# Design review: a helical minibinder against a Chloroflexota cupin

The target is a cupin from an unclassified Chloroflexota bacterium, possibly one domain of a larger protein.

Target sequence: MIVRNFLDAPGQVQSIHGGKGQGKNARVFDKPDFDTPLKFINYVELEPGASIGVHRHGDNEEVYVVLSGNGVMIVNDERQAVKTGDIILNKPGWEHGIENTSLEHLAIFVFEVDKRGDL

Starting binder: GIEFTPEEQELLRRFAADHPEYADAFRRLMELVIQNQRAERRHARGPSAELAAELRRLVEQITAVFAELEQRDYAAYESAQDLKFELLRLLQQQ

A model of the two together, with the target as the first chain:
């Protein structure tokens, strides 16, 4: 059985994709941990007013899972309020980011899956 | 600069093999991350305005390295992030 706690995962406080403010970005599982095209599982905790900057991925899907708090998700040119329990699927080539518009911390899981394996 | 352990040297060799033109930038990033981790531990044991200012400067410099990589070569940016997390995991074992 392989178990890791996101509270103990190695992480760093940083600006994420040129976003506002700072957030803790911790890596729970690394690419070598997977036998499939999963790339990573990260835990992100954004301070009030902080954001993951709007950015674009290549040939992969990225999933955000809102663990606690609320904010605004940006996908392409659309903005939508998101809250605890929401899961956001970002298709290949889509621009996306998330803002913590609340007075509490916004906690999310982030993971990416490559569209296909190399070779 | 900082003297790397054999495990840390291996991270640099792996990065440089795939992204030789950014090898110096990644070496600097590793040094900054190690300094930041040490400063965080000191601050946790005894918070001070001086340590808080040092942490802000280190985070700004680390952010600048990643921002430049992200702009110039996204594959190098992703590799640097992955290896930074491997470095953080090594340091956590200390």
């Amino acid at each position: 059985m392989i178990v890791r706690n996101f509270l103990d995962a190695p992480g760093q406080v940083q600006s994420i994709h040129g976003g506002k403010g700072q957030g803790k970005n911790a890596r729970v599982f690394d690419k070598p941990d997977f036998d499939t095209p999963l790339k990573f599982i990260n835990y992100v905790e954004l301070e009030p007013g902080a954001s993951i900057g709007v950015h674009r991925h290549g040939d992969n899907e990225e999933v955000y899972v809102v663990l606690s708090g609320n904010g605004v998700m940006i996908v392409n040119d659309e903005r939508q309020a998101v809250k605890t329990g929401d899961i956001i699927l970002n298709k290949p080539g889509w621009e996306h980011g998330i803002e913590n518009t609340s007075l509490e911390h916004l906690a999310i899981f982030v993971f990416e899956v490559d569209k296909r394996g190399d070779l | 600069g900082i003297e790397f352990t054999p495990e840390e040297q291996e991270l640099l060799r792996r990065f440089a093999a795939d992204h030789p033109e950014y090898a110096d930038a990644f070496r600097r990033l590793m040094e900054l991350v190690i300094q930041n981790q040490r400063a965080e531990r000191r601050h946790a044991r005894g918070p001070s305005a001086e340590l808080a200012a040092e942490l802000r400067r280190l985070v700004e410099q680390i952010t600048a390295v990643f921002a430049e990589l992200e702009q110039r070569d996204y594959a190098a940016y992703e590799s640097a992030q992955d290896l930074k997390f491997e470095l953080l995991r090594l340091l956590q074992q200390q």

The 94-residue binder meets the target mainly through helix 4. Its Phe85 lies across target Asn25, Ala26 and Arg27, while Leu88, Arg89 and Gln92 line the stretch from target Asp8 to Gly11. Binder Lys84 hydrogen-bonds to target Gln14, and Glu78, Asp82 and Arg89 form salt bridges with target Lys39, Arg27 and Asp30, respectively. Tyr77 and, from helix 3, Glu70 meet the target's loop residue His17.

All structures here are computed, so every effect on binding is a prediction rather than a measurement. Each round makes replacements in the baseline, the best binder up to that point.

## Round 1: Val59Ile and Leu88Val

Val59, in helix 3, grazes target Val13, Gln14 and Gln22, and Leu88 rests on target Gly11. If we introduce Val59Ile and Leu88Val, the prediction is looser binding, so the baseline stays.

Ile59 settles against target Val13 and Val88 against Pro10, but binder Arg89 and Gln92 lose their hydrogen bonds to the target backbone. The shorter, β-branched valine may seat this end of helix 4 less well, though neither replacement is tested alone.

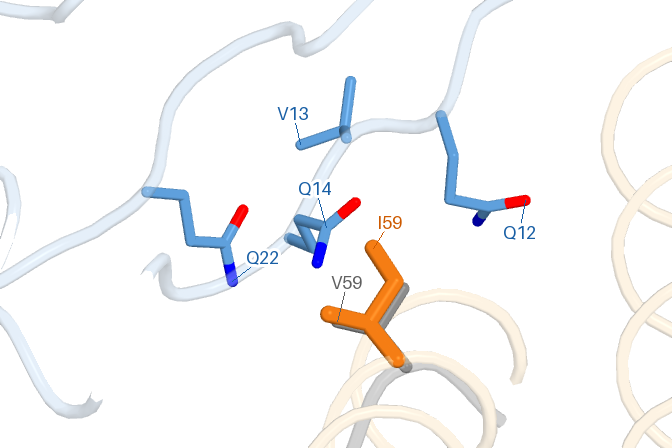
Val59Ile beside target Gln12, Val13, Gln14 and Gln22, with the old side chain gray, the new one orange and target residues blue. Each close-up shows one of several predicted models, with close polar atoms joined by dashes; the text follows the consensus of the predictions, so the two can differ.

## Round 2: Glu70Phe

Glu70 hydrogen-bonds to target His17. The computed binding call for Glu70Phe is greatly weakened relative to the baseline, and it is set aside.

The variant cannot be placed reliably on the target. Phenylalanine gives up the hydrogen bond, and its rigid ring may not fit in this setting.

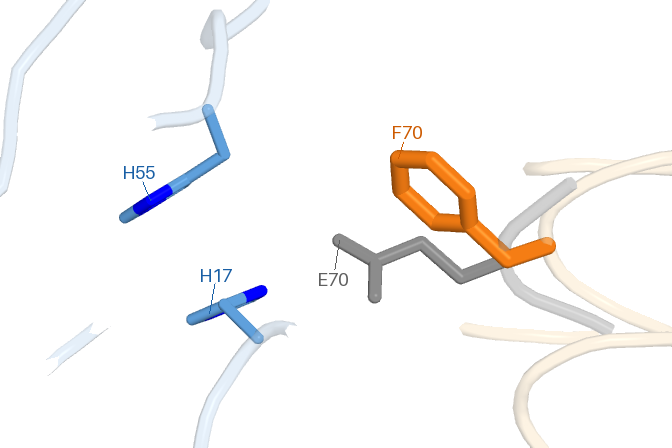
Glu70Phe with target His17 and His55.

## Round 3: Phe85Tyr and Arg89Gln

Phe85 covers target Asn25 to Arg27. Arg89 touches target Pro10, bonds to the Arg27 backbone and pairs with Asp30, though it sits near the like-charged Arg4. With Phe85Tyr and Arg89Gln, predicted affinity is diminished, and the baseline stands.

Tyr85 keeps the ring's contacts and adds a hydrogen bond to the backbone of target Asn25, but Gln89 only brushes Pro10. Binder Asp82 also lies near target Asp30, so removing the positive charge may leave the acids repelling each other.

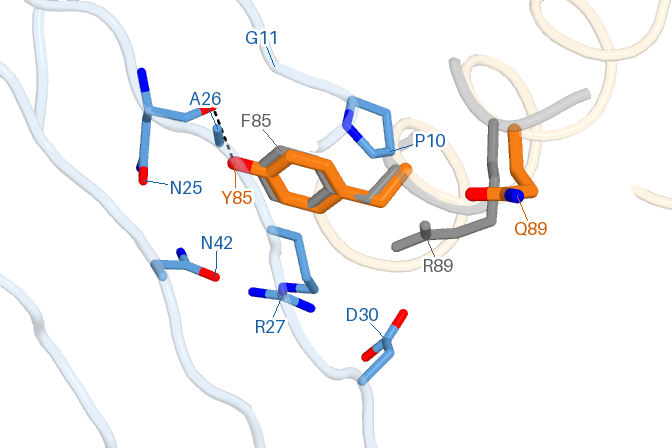
Phe85Tyr and Arg89Gln among target Pro10, Gly11, Asn25, Ala26, Arg27, Asp30 and Asn42.

## Round 4: Ile62Asn and Asp82Gln

Ile62, in helix 3, lightly touches target Gln12, and Asp82 pairs with target Arg27. Changing to Ile62Asn and Asp82Gln leaves the modelled hold about the same, and the baseline is kept.

Asn62 stays marginal, while Gln82 rests against target Asp30. The salt bridges from binder positions 82 and 89 both disappear. New contacts may compensate, with binder Val33 and Asn36 reaching target Gln12 and Phe85 reaching Pro10.

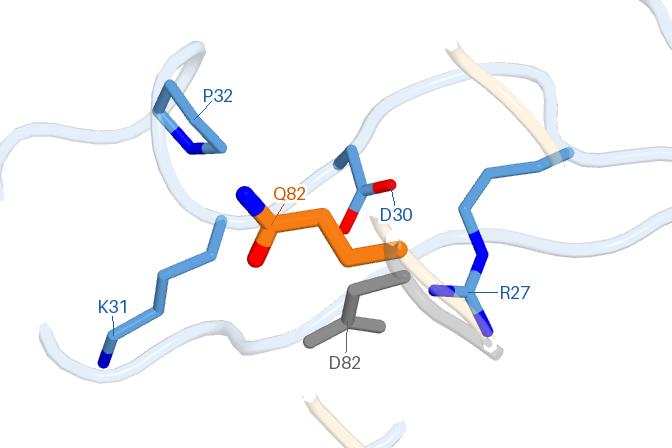
Asp82Gln with target Arg27, Asp30, Lys31 and Pro32.

## Round 5: Tyr77Met and Arg89Ala

Tyr77 leans on target His17, and Arg89 spans target Pro10, Arg27 and Asp30. The affinity of the Tyr77Met and Arg89Ala variant is estimated to be lower than the baseline's, so it is dropped.

Met77 hardly reaches the histidine, and Ala89 keeps only Pro10. Losing either the ring contact or the arginine's polar bonds could account for the result, despite a new hydrogen bond from binder Lys84 to target Gln12.

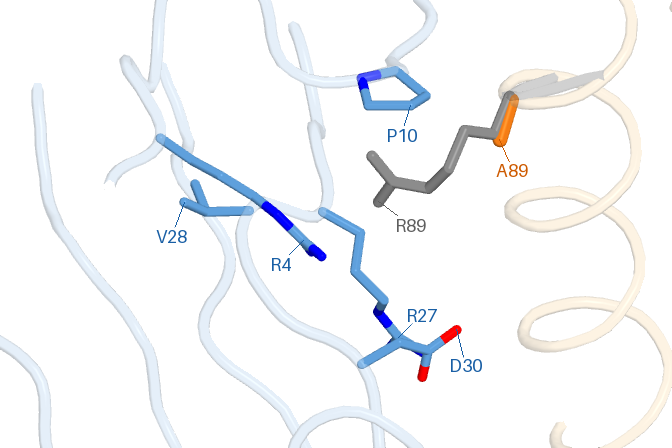
Arg89Ala with target Arg4, Pro10, Arg27, Val28 and Asp30.

## Round 6: Thr63Ser and Glu70Phe

Thr63, in helix 3, skims target Ser15, while Glu70 bonds to target His17. If we introduce Thr63Ser and Glu70Phe, we can expect tighter binding, and this becomes the baseline.

Ser63 nestles against target Ser15 and hydrogen-bonds to its backbone, and Phe70 lies against His17, Gly18 and His55. Binder Val59 and Phe66 also gain contacts, although Glu78 loses its salt bridge. Since Glu70Phe alone fares so poorly, removing the threonine methyl may let helix 3 approach in a way that accommodates the ring.

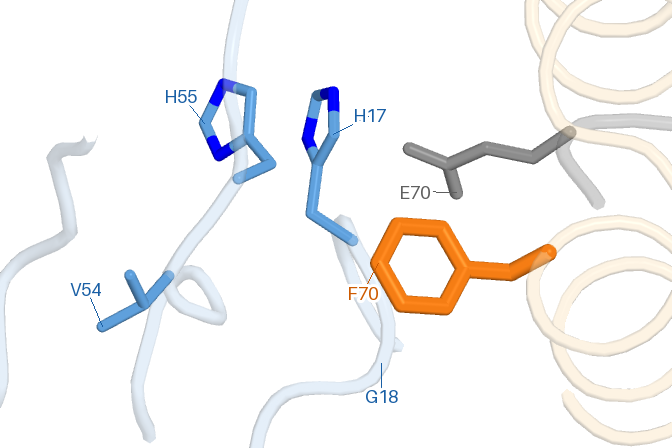
Glu70Phe with target His17, Gly18, Val54 and His55.

## Round 7: Lys84Ser and Arg89Ala

Lys84 touches target Gln12 and hydrogen-bonds to Gln14, and Arg89 pairs with target Asp30. For Lys84Ser and Arg89Ala, the predicted call is much weaker binding, and neither is kept.

Neither small side chain holds a lasting contact, and the binder adopts a different pose. Shortening both may leave helix 4 poorly anchored, and serine is also a weak helix former.

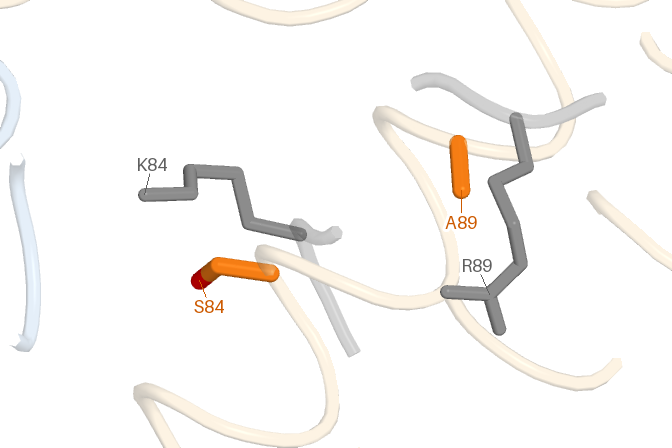
Lys84Ser and Arg89Ala, with the old binder laid onto the new pose and no target residue close enough to draw.

## Round 8: Ile62Val

Ile62 now rests against target Gln12. Under Ile62Val, computed affinity falls far below that of the baseline, which stays.

No dependable pose emerges. The contacts do not explain so large an effect from one lost carbon, especially as asparagine is tolerated here in round 4, in a different background.

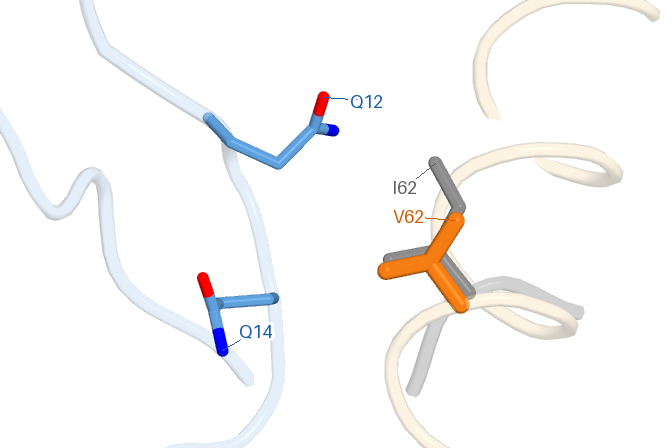
Ile62Val near target Gln12 and Gln14, with the variant laid onto the earlier design's pose.

## Round 9: Glu60Ala and Ser63Pro

Glu60, in helix 3, just reaches target Gln22, and Ser63 bonds to the backbone of target Ser15. The change to Glu60Ala and Ser63Pro makes the predicted hold far looser, and it is discarded.

The docking becomes uncertain. Proline is the likelier cause, because it lacks serine's hydroxyl and interrupts a helix's backbone hydrogen bonding.

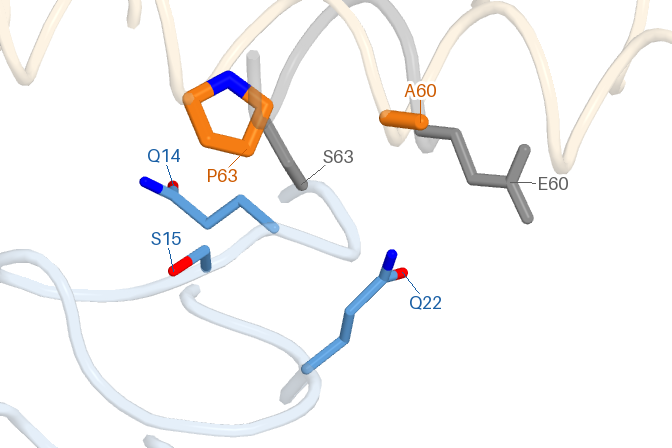
Ser63Pro and Glu60Ala with target Gln14, Ser15 and Gln22.

## Round 10: Phe70Met and Gln81Met

Phe70 sits against target His17, Gly18 and His55, and Gln81, in helix 4, hydrogen-bonds to target Gln14. The Phe70Met and Gln81Met variant's affinity is estimated to be far lower, leaving the baseline in place.

Met70 retains only His17, and Met81 grazes target Gln14, Asn25 and Arg27 without the hydrogen bond. Binder Val59, Ser63 and Phe66 lose contacts too, which suggests that helix 3 is less well seated.

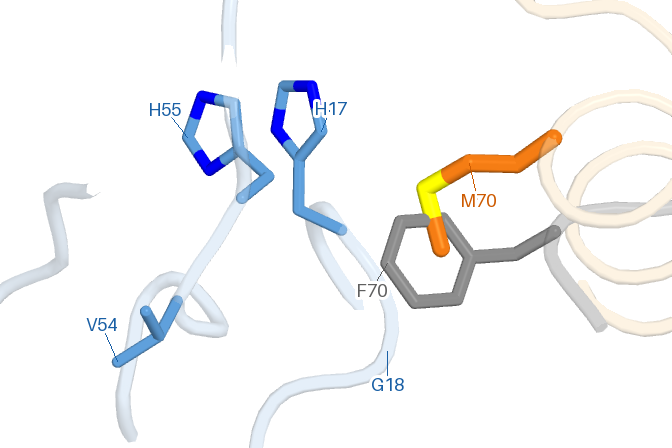
Phe70Met with target His17, Gly18, Val54 and His55.

## Round 11: Leu88Phe

Leu88 lies over target Pro10 and Gly11. If we introduce Leu88Phe, the models point to much looser binding, so leucine stays.

The variant has no trustworthy placement. Glycine lets a partner come close to the target backbone, and a bulky ring may be too large for that gap.

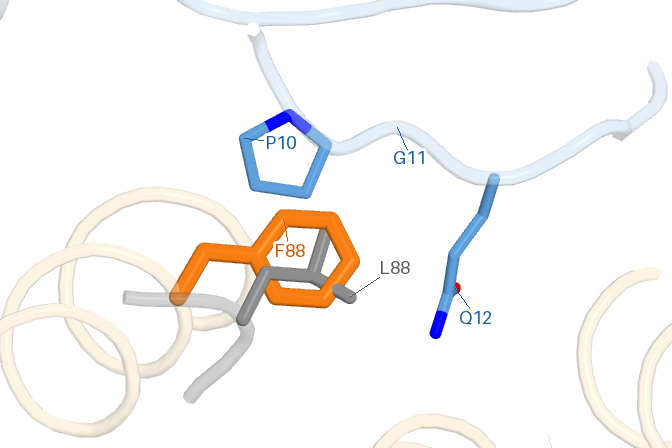
Leu88Phe with target Pro10, Gly11 and Gln12.

## Round 12: Val33Ser and Gln81Met

Val33, in helix 2, brushes target Gln12, and Gln81 bonds to target Gln14. The modelled call for Val33Ser and Gln81Met is weakened binding, and the baseline holds.

Ser33 makes a backbone hydrogen bond to target Gln12, which binder Ile62 no longer touches. Met81 lies against Gln14 but cannot replace the amide's hydrogen bond. Both Met81 variants fall behind, hinting that this position suits a polar side chain.

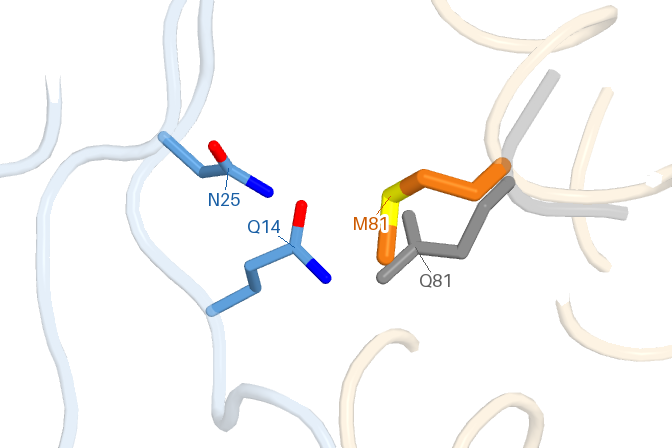
Gln81Met with target Gln14 and Asn25.

## Round 13: Glu60Asp and Ser63Pro

Glu60 is at the edge of target Gln22, and Ser63 sits against target Ser15. With Glu60Asp and Ser63Pro, predicted affinity is sharply diminished, and the pair is rejected.

Again no convincing complex forms. Keeping an acid at position 60 does not help, which strengthens the suspicion that the shared proline is responsible.

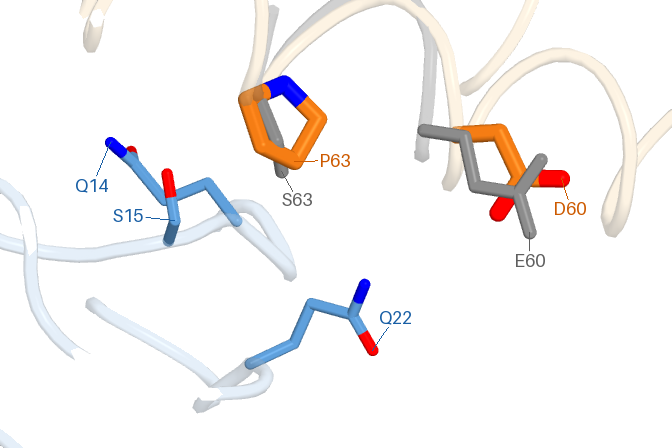
Ser63Pro and Glu60Asp near target Gln14, Ser15 and Gln22, with the variant laid onto the earlier design's pose.

## Round 14: Gln37Ala and Asp82Gln

Gln37, in helix 2, lightly meets target Gly11 and Gln12, and Asp82 pairs with target Arg27. Changing to Gln37Ala and Asp82Gln loosens the computed hold, so the baseline remains.

Ala37 has no persistent contact, while Gln82 trades the salt bridge for hydrogen bonds to target Arg27 and Asp30. Because Asp82Gln is part of the neutral round 4, losing Gln37 may matter more, though the backgrounds differ.

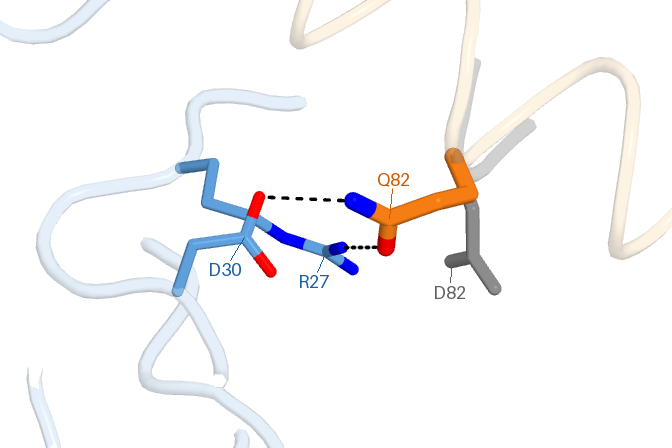
Asp82Gln with target Arg27 and Asp30.

## Round 15: Ala67Gln and Gln92His

Ala67, in helix 3, makes no regular target contact. Gln92 touches target Pro10 and bonds to the Asp8 backbone. The affinity of the Ala67Gln and Gln92His variant is estimated to be higher, making it the new baseline.

Gln67 extends along target Ser15 and Gly18 and hydrogen-bonds to the backbone of Gly19. His92 keeps Pro10 but gives up Asp8. The glycine-rich loop plausibly offers accessible backbone to a long amide, although neither replacement is isolated.

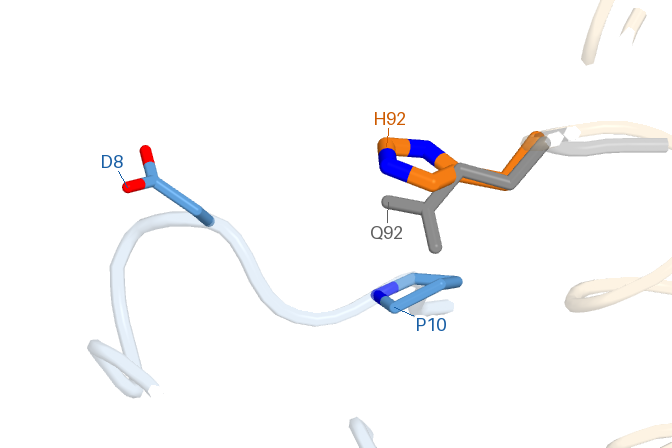
Gln92His with target Asp8 and Pro10.

## Round 16: Lys84Ile

In the baseline, Lys84 lies against target Gln12 and bonds to Gln14. If we introduce Lys84Ile, the prediction is tighter binding, and it is carried forward.

Ile84 makes no consistent target contact, but binder Gln81 gains a hydrogen bond to target Asn25 and Leu88 reaches Gln12. The benefit seems indirect, perhaps because the neighbors settle once the long lysine is gone. Losing lysine's contacts is therefore unlikely to explain round 7 by itself.

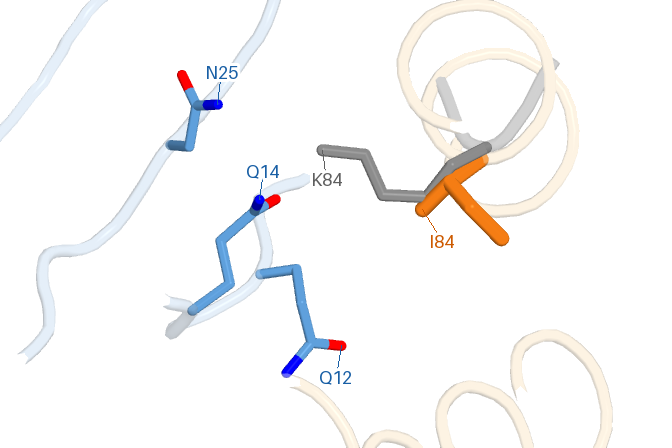
Lys84Ile with target Gln12, Gln14 and Asn25.

## The final design

The best design carries Thr63Ser, Ala67Gln, Glu70Phe, Lys84Ile and Gln92His. It is predicted to bind far better than the start, with a confidently modelled interface.

Final binder: GIEFTPEEQELLRRFAADHPEYADAFRRLMELVIQNQRAERRHARGPSAELAAELRRLVEQISAVFQELFQRDYAAYESAQDLIFELLRLLHQQ

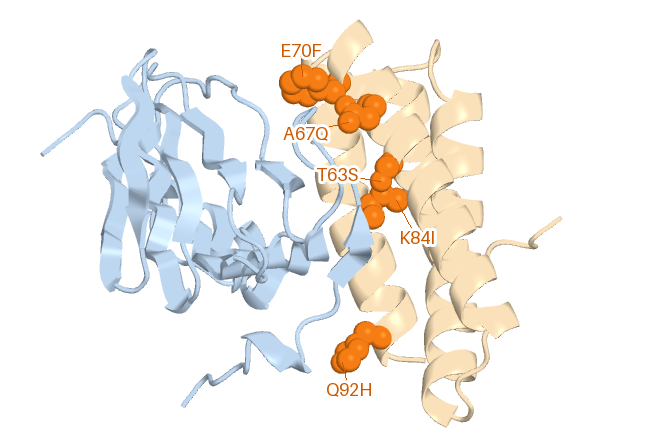
The whole final complex, with the target pale blue, the binder pale orange and side chains that differ from the start as orange spheres.

## What this target wants

The predictions favor a binder that follows the target from Pro10 to Gly19 while covering Asn25 to Arg27. At the His17 loop, they favor a small hydroxyl at binder position 63 together with phenylalanine at 70, a long amide at 67, and tyrosines at 74 and 77 that hydrogen-bond to the histidine. Binder Asn36, Gln37, Val59, Ile62 and Phe66 line the preceding target strand.

On helix 4, the favored set is an amide at 81 for target Gln14 and Asn25, an aromatic ring at 85, leucine at 88 over Gly11, and histidine at 92 against Pro10. Isoleucine is preferred to lysine at 84. Asp82 and Arg89 complement target Arg27 and Asp30, and every variant replacing Arg89 falls behind, though round 4 suggests the salt bridges can be traded for other contacts.

The models argue against phenylalanine at 88, valine at 62, and phenylalanine at 70 while Thr63 remains. On evidence from paired replacements only, they also disfavor proline at 63 and methionine at 70, 77 or 81.